Biochemist: The target is a WG repeat-containing protein from an unclassified Leptolyngbya, possibly just one domain of it, and the binder is a nanobody.

Target sequence: MPVTATKDIAIDESGYVRDYGTIMGQIDSSGYVRDAYGSIVGRIDSVGYVRSADDAIIGQLDSSGYIRNSDGSIVAQIDSSGYLRDGSGNRVTSNPVSPNLALFLTFFQ

Starting design: EVQLVESGGGLVQAGGSLRLSCVASGIIVSDHDLAWYRQPPGNERDWVATIIGIMIYYADSVKGRFTVSRDNAKNTLYLQMNSLEPEDTATYYCWDYNNQIWGQGTLVTVSS

Co-folded model of the target and the binder:
């Protein structure tokens, strides 16, 4: 079982997601998600739905900060201070995360 | 150099209103993912609201009372706070998710 360290992950204004300079992927302005190799792996829409490359809904961020998979089970949370928490409740980011970054880290890393 | 400078805080009676400003330099406000956070005395910072493109998200505790807006000509993010309660007493901070920087904060005190 891995011990998950708090990560210093950021998303730049062009949508590139980086872990200490290493590109993990990208979320473009239309919400398409690409992995580190540039392949489209899904999409995040403006209301918080997450879709696979096959356009199936695989997750959702609700208005209370809970991140749910397709069956509605909570799999992560943006907490009241803006930090991403995993399914065990541990903070996994060192800074507050945007909704798009939280969804990237939950479903596409 | 990127800077975020908050202003507009002060002392206000419960039920009152304030508008906070976050003036940005070194970025274009409409191009960045931005947020308001607040830190009540003796507590951790709490998320208040986030603006990404045209989408605005609010914490449950402020929905219906607070409104975020931008003025692109002034490169400024606003927080309009209505129906203020003593529990809204905090230092309010502007946050840029893309550069991971905070402003210096502006104190809001709501008296009962």

How does the nanobody sit?

Structural biologist: Every structure and binding effect here is a computational prediction, with no experimental measurement behind it. Numbering is sequential along each chain, not by an antibody scheme.

CDR3 lies along the target's Asn95 to Ser98 loop, with the binder's Tyr97 against Pro96, Val97 and Ser98, and also reaches the target's Ile9 to Glu13. In CDR2, Ile52 and Tyr57 meet the target's Pro99. From the framework, Trp47 forms a backbone hydrogen bond with the target's Ser80, and Glu44 a salt bridge with its Arg91.

Biochemist: What does Y57M do?

Structural biologist: Predicted affinity is essentially unchanged. Methionine rests against the target's Pro99 as tyrosine does, so this contact seems not to need a ring. The starting design remains the parent sequence, the one each variant is built on and compared with.

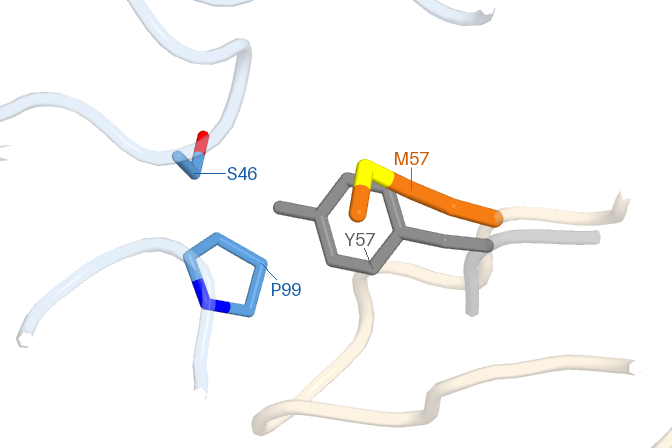
Y57M near the target's Ser46 and Pro99, with the old side chain gray, the new one orange and target residues blue. In every panel, a dashed line is a polar contact in that particular model; the text counts only contacts that most of the models share.

Biochemist: And Y57V+Y58I+N98L?

Structural biologist: Predicted affinity falls sharply, and the variant is dropped. In the parent sequence, Tyr57 touches the target's Pro99, Tyr58 has no consistent partner, and Asn98 hydrogen-bonds to the target's Ile11 backbone. Leucine's side chain cannot make that bond, but the variant has no reliable pose, and no single mutation can be blamed.

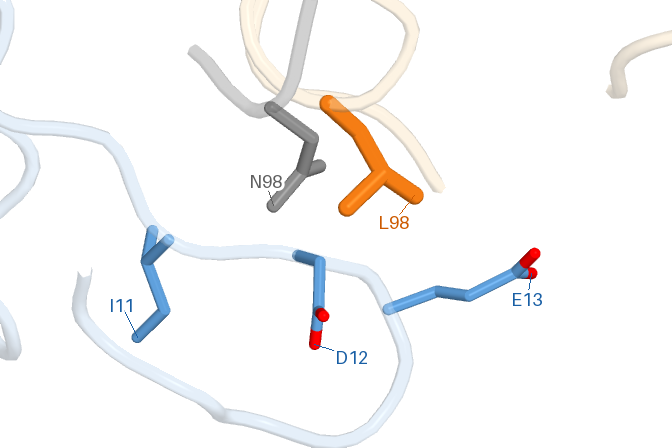
N98L with the target's Ile11, Asp12 and Glu13.

Biochemist: What about Y97L, in CDR3?

Structural biologist: It is predicted to destabilize the complex severely, so Tyr97 stays. The ring spans the target's Pro96, Val97 and Ser98, and with leucine the nanobody cannot be placed with confidence. A broad, flat side chain probably covers this loop better.

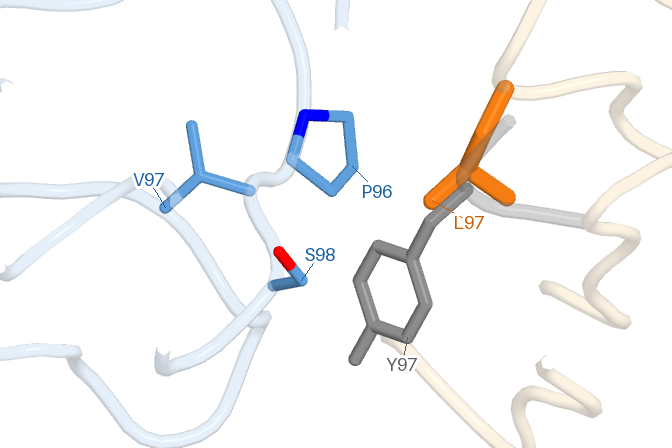
Y97L beside the target's Pro96, Val97 and Ser98.

Biochemist: How does I52T fare?

Structural biologist: It is a better predicted binder and becomes the parent sequence. Isoleucine leans on the target's Pro99, whereas threonine contacts and hydrogen-bonds to Asn100, suggesting that a small polar group suits this spot. The binder's Thr50 now meets Pro99 and its Ile54 reaches the target's Gly31 and Asn100, although the Glu44 salt bridge is lost.

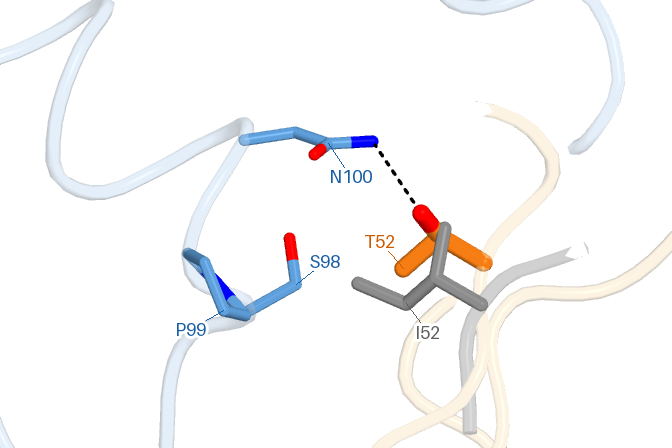
I52T with the target's Ser98, Pro99 and Asn100.

Biochemist: What does Y57M do in this background?

Structural biologist: Here predicted affinity rises, and the mutation is kept. Tyr57 now lies against the target's Leu61, Ser63 and Pro99 and hydrogen-bonds to the backbone of Asp62 and Gly65. Methionine keeps the packing without the bonds, so the contacts do not explain the gain, though a flexible chain may fit more easily. The same mutation can act differently once its surroundings shift.

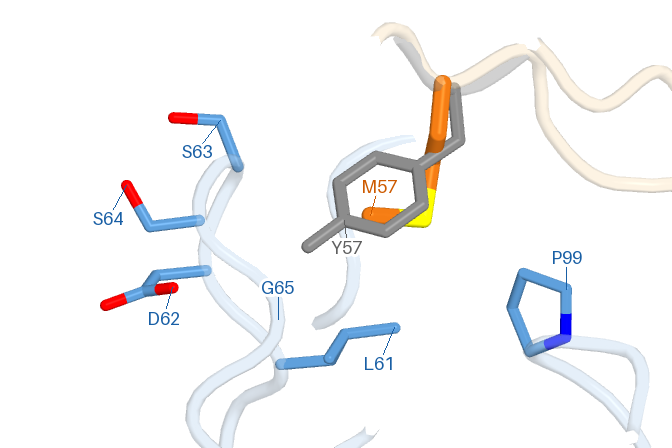
Y57M among the target's Leu61 to Gly65 and Pro99.

Biochemist: And M57L?

Structural biologist: Predicted affinity holds level, and Met57 stays. Leucine keeps the target's Pro99 but lets go of Leu61 and Ser63. The binder's Asp33 gains a hydrogen bond to the target's Ser98, which may compensate.

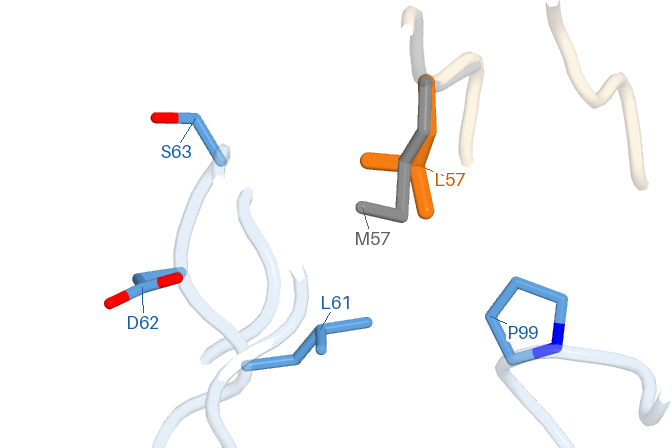
M57L with the target's Leu61, Asp62, Ser63 and Pro99.

Biochemist: What about M57V?

Structural biologist: That is computed to be unfavorable and is not kept. Valine loses the target's Leu61 and Ser63 and only grazes Pro99. It is probably too short for a contact that tyrosine, methionine and leucine all make.

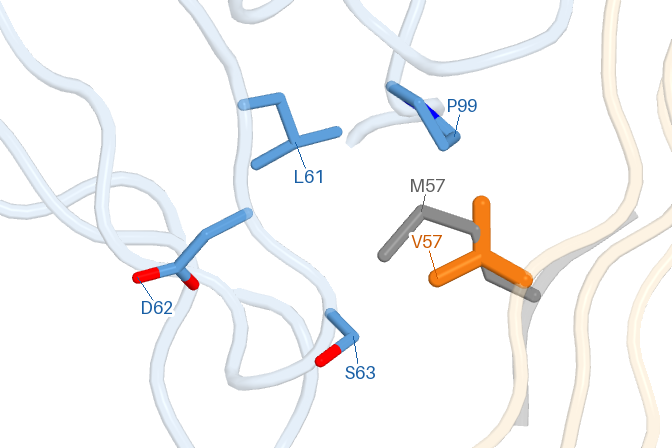
M57V with the target's Leu61, Asp62, Ser63 and Pro99.

Biochemist: What happens with D31N, in CDR1?

Structural biologist: The computed effect is neutral, so the parent sequence stands. Both side chains only brush the target's Glu13. Removing a negative charge near a glutamate might be expected to help, but they seem to meet too loosely.

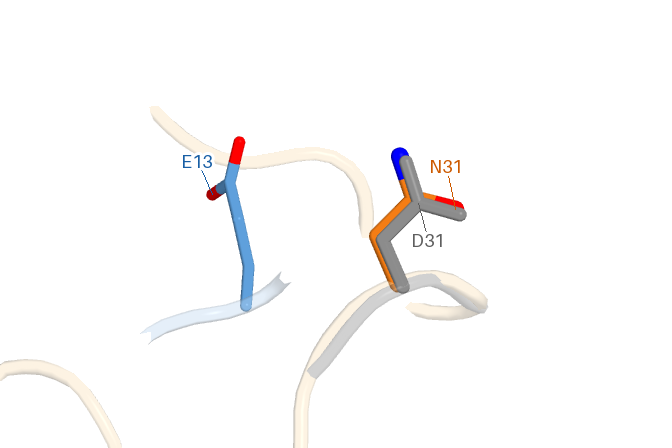
D31N near the target's Glu13.

Biochemist: And T52D+G53Q+W95M?

Structural biologist: The combination is predicted to stabilize the complex, and all three carry forward. Asp52 stays against the target's Asn100 and hydrogen-bonds to its backbone, while Gln53 settles against the target's Ser29, which glycine hardly reaches. Met95 has no persistent contact, where tryptophan covers the target's Asn95 and Pro96. The binder's Asp33 also gains a bond to Asn100. The added polar contacts may help, but credit cannot be divided among the mutations.

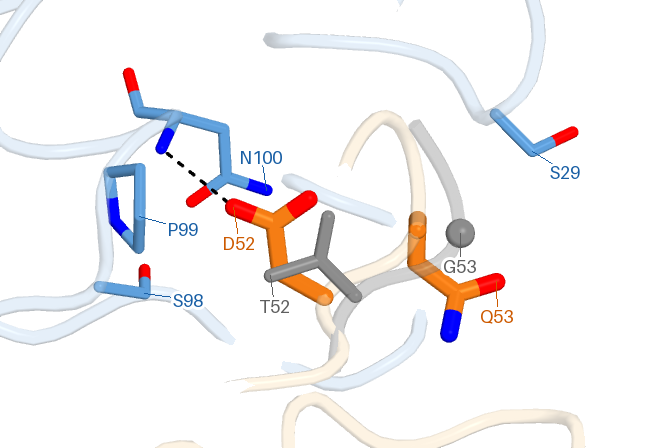
T52D and G53Q with the target's Ser29, Ser98, Pro99 and Asn100.

Biochemist: What does T50I do?

Structural biologist: Predicted affinity rises, making this the parent sequence. Both residues touch the target's Pro99, but replacing a hydroxyl with hydrocarbon plausibly suits the nonpolar proline ring. Elsewhere, the binder's Asp33 and Asp46 gain hydrogen bonds to the target's Ser98 and Ser80, respectively.

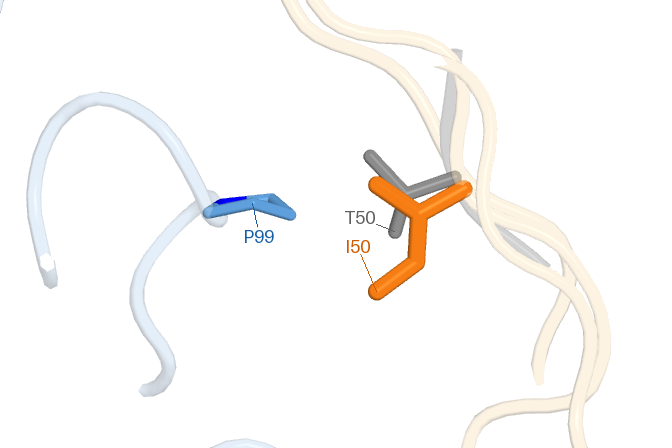
T50I against the target's Pro99.

Biochemist: How about D31S?

Structural biologist: It is neither a better nor a poorer predicted binder, and Asp31 stays. Serine, like aspartate and asparagine, just skims the target's Glu13, so this position appears peripheral.

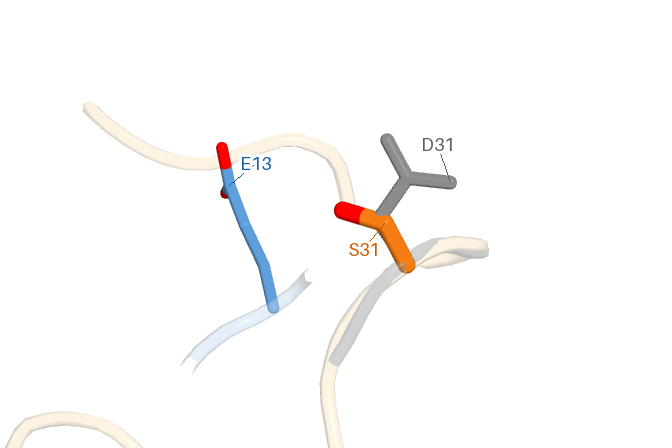
D31S near the target's Glu13.

Biochemist: And I28T+D33Y+M95W?

Structural biologist: This is a much poorer predicted binder and is discarded. Position 28 makes no lasting contact either way, and position 95 touches the target's Pro96 with either side chain. Tyr33 spreads over the target's Ile11, Ser98, Asn100 and Leu101, keeping aspartate's hydrogen bond to Asn100 but not that to Ser98. The binder's Gln100 also loses its bond to the Pro96 backbone. The ring may crowd the site, but this variant does not isolate it.

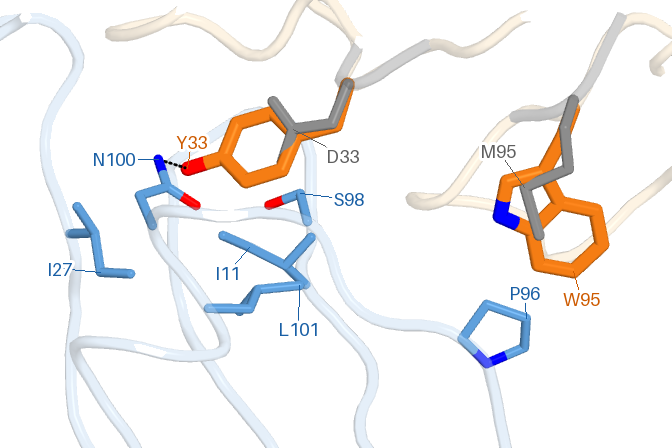
D33Y and M95W with the target's Ile11, Ile27, Pro96, Ser98, Asn100 and Leu101.

Biochemist: What of I50L+D52E+Y58F?

Structural biologist: Predicted affinity falls steeply, so none is kept. Leu50 still touches the target's Pro99, and position 58 remains at the fringe of its Ser63. The longer Glu52 adds hydrogen bonds to the target's Ser98 and Asn100, while the binder's Asp33 loses its own to both. Glutamate may be displacing Asp33, though the other mutations could contribute.

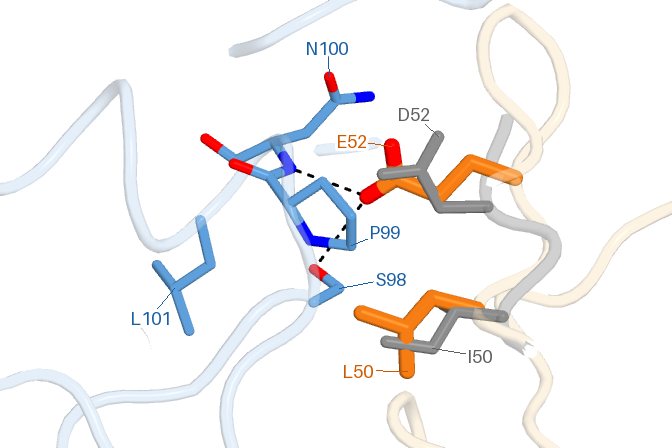
D52E and I50L with the target's Ser98 to Leu101.

Biochemist: What does D33M do alone?

Structural biologist: It is computed to be strongly unfavorable, and Asp33 stays. Methionine touches the target's Ile11, Ser98 and Asn100 but forms neither of aspartate's hydrogen bonds. Together with the tyrosine variant, this suggests that extra bulk cannot replace a short polar side chain here.

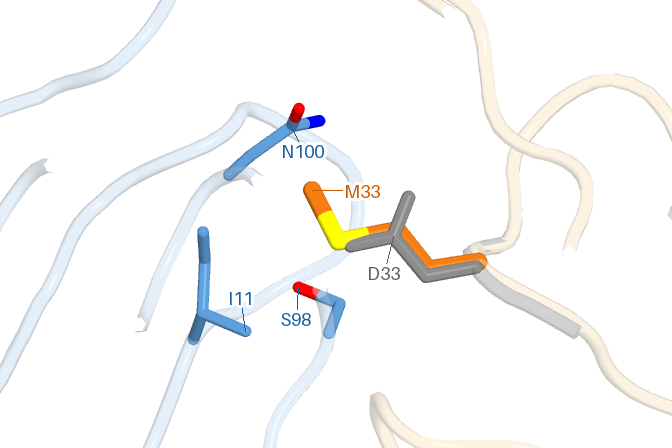
D33M with the target's Ile11, Ser98 and Asn100.

Biochemist: And I50V?

Structural biologist: Predicted affinity hardly moves, and Ile50 is retained. Valine still meets the target's Pro99. It is about the size of threonine, which hints that isoleucine's advantage over threonine comes from being nonpolar more than from being larger.

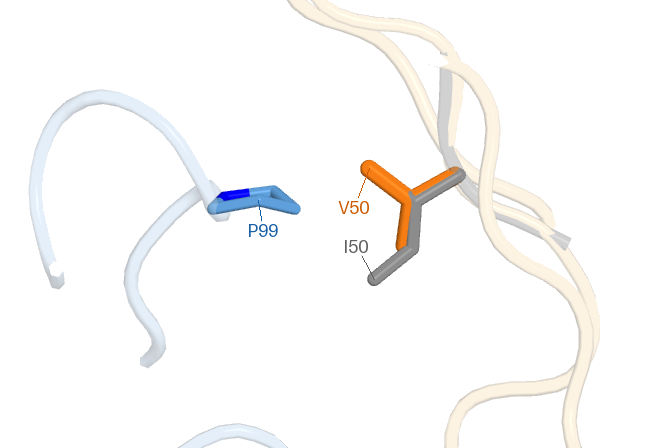
I50V against the target's Pro99.

Biochemist: How does D52Y fare?

Structural biologist: It is predicted to destabilize the complex, so Asp52 stays. Tyrosine still contacts the target's Pro99 and Asn100, and reaches Gly48 and the Asp45 backbone. But the binder's Asp33 loses its hydrogen bonds to the target's Ser98 and Asn100. Accommodating the ring seems to cost more than its new contacts return.

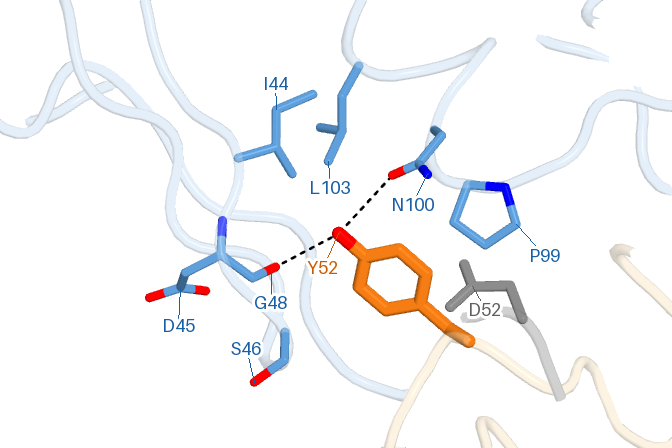
D52Y, with the old binder laid onto the new pose, among the target's Ile44, Asp45, Ser46, Gly48, Pro99, Asn100 and Leu103.

Biochemist: What about Q100T, in CDR3?

Structural biologist: The computed effect is negligible, and the parent sequence is unchanged. Threonine keeps glutamine's contact with the target's Asn95 but not its hydrogen bond to the Pro96 backbone, which therefore looks dispensable.

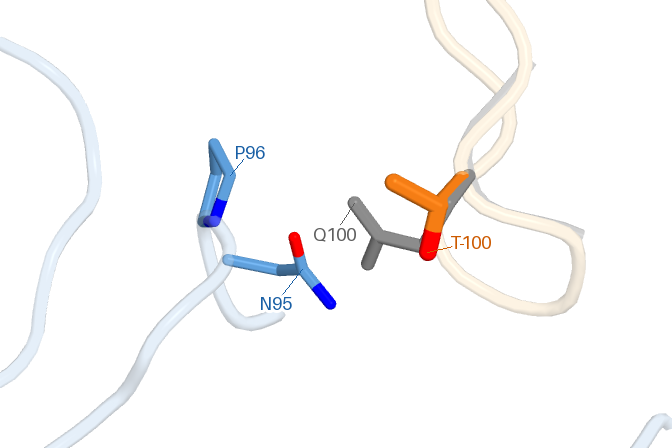
Q100T with the target's Asn95 and Pro96.

Biochemist: And H32Y?

Structural biologist: Predicted affinity stays about the same, and His32 remains. Either ring lies against the target's Glu13. The binder's Asn98 gains contact with the target's Asp12, while its Asp33 loses the bond to Ser98, so that bond alone seems not to be decisive.

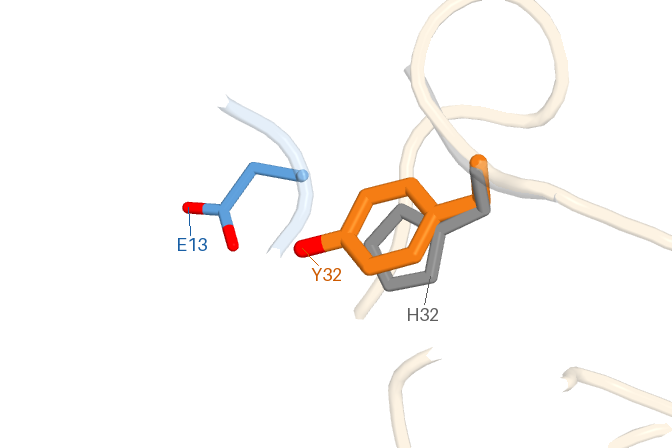
H32Y beside the target's Glu13.

Biochemist: What does I50F do?

Structural biologist: The variant is a far poorer predicted binder and is set aside. Phenylalanine extends from the target's Pro99 onto Ser98. The binder's Asp33 loses its bond to that serine, and its Trp47 a bond to the target's Asp79 backbone. The ring is probably too large and disturbs its neighbors.

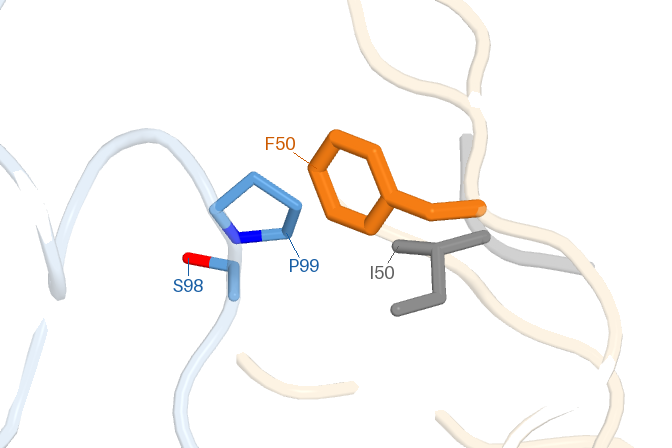
I50F with the target's Ser98 and Pro99.

Biochemist: Which design comes out best overall?

Structural biologist: The one carrying T50I+I52D+G53Q+Y57M+W95M. It is a far better predicted binder than the starting design, and its interface is modelled with confidence.

Final design: EVQLVESGGGLVQAGGSLRLSCVASGIIVSDHDLAWYRQPPGNERDWVAIIDQIMIMYADSVKGRFTVSRDNAKNTLYLQMNSLEPEDTATYYCMDYNNQIWGQGTLVTVSS

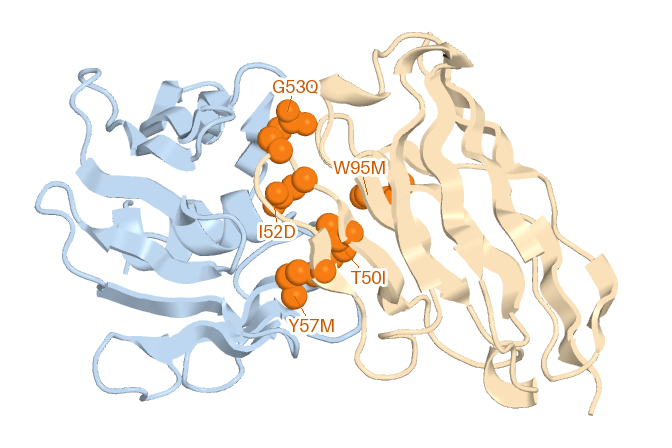
The whole final complex, with the target pale blue, the binder pale orange and side chains that differ from the start as orange spheres.

Biochemist: So what does this target want from a binder?

Structural biologist: The predictions favor a close fit along its Pro96 to Asn100 stretch. On the binder, that means tyrosine at 97 over Pro96 to Ser98, a compact nonpolar isoleucine or valine at 50 against Pro99, and methionine or leucine at 57 reaching the same proline. Beside the target's Ser98 and Asn100, they favor short polar side chains: aspartate at 33, and aspartate or threonine at 52, though Asp52 is never introduced alone.

Around this core, the binder's Asp46 and Trp47 hold the target's Ser80, its Ile54 covers Gly31, Ile44 and Asp45, and its Asn98 bonds to the Ile11 and Asp12 backbone, although none is varied on its own. Binder positions 31, 32 and 100 tolerate the substitutions tried.

The predictions argue against aromatic rings at 50 or 52, a bulky replacement for Asp33, valine at 57 and leucine at 97. On this surface, a larger side chain that touches more of the target often unsettles its neighbors' hydrogen bonds, and predicted affinity falls.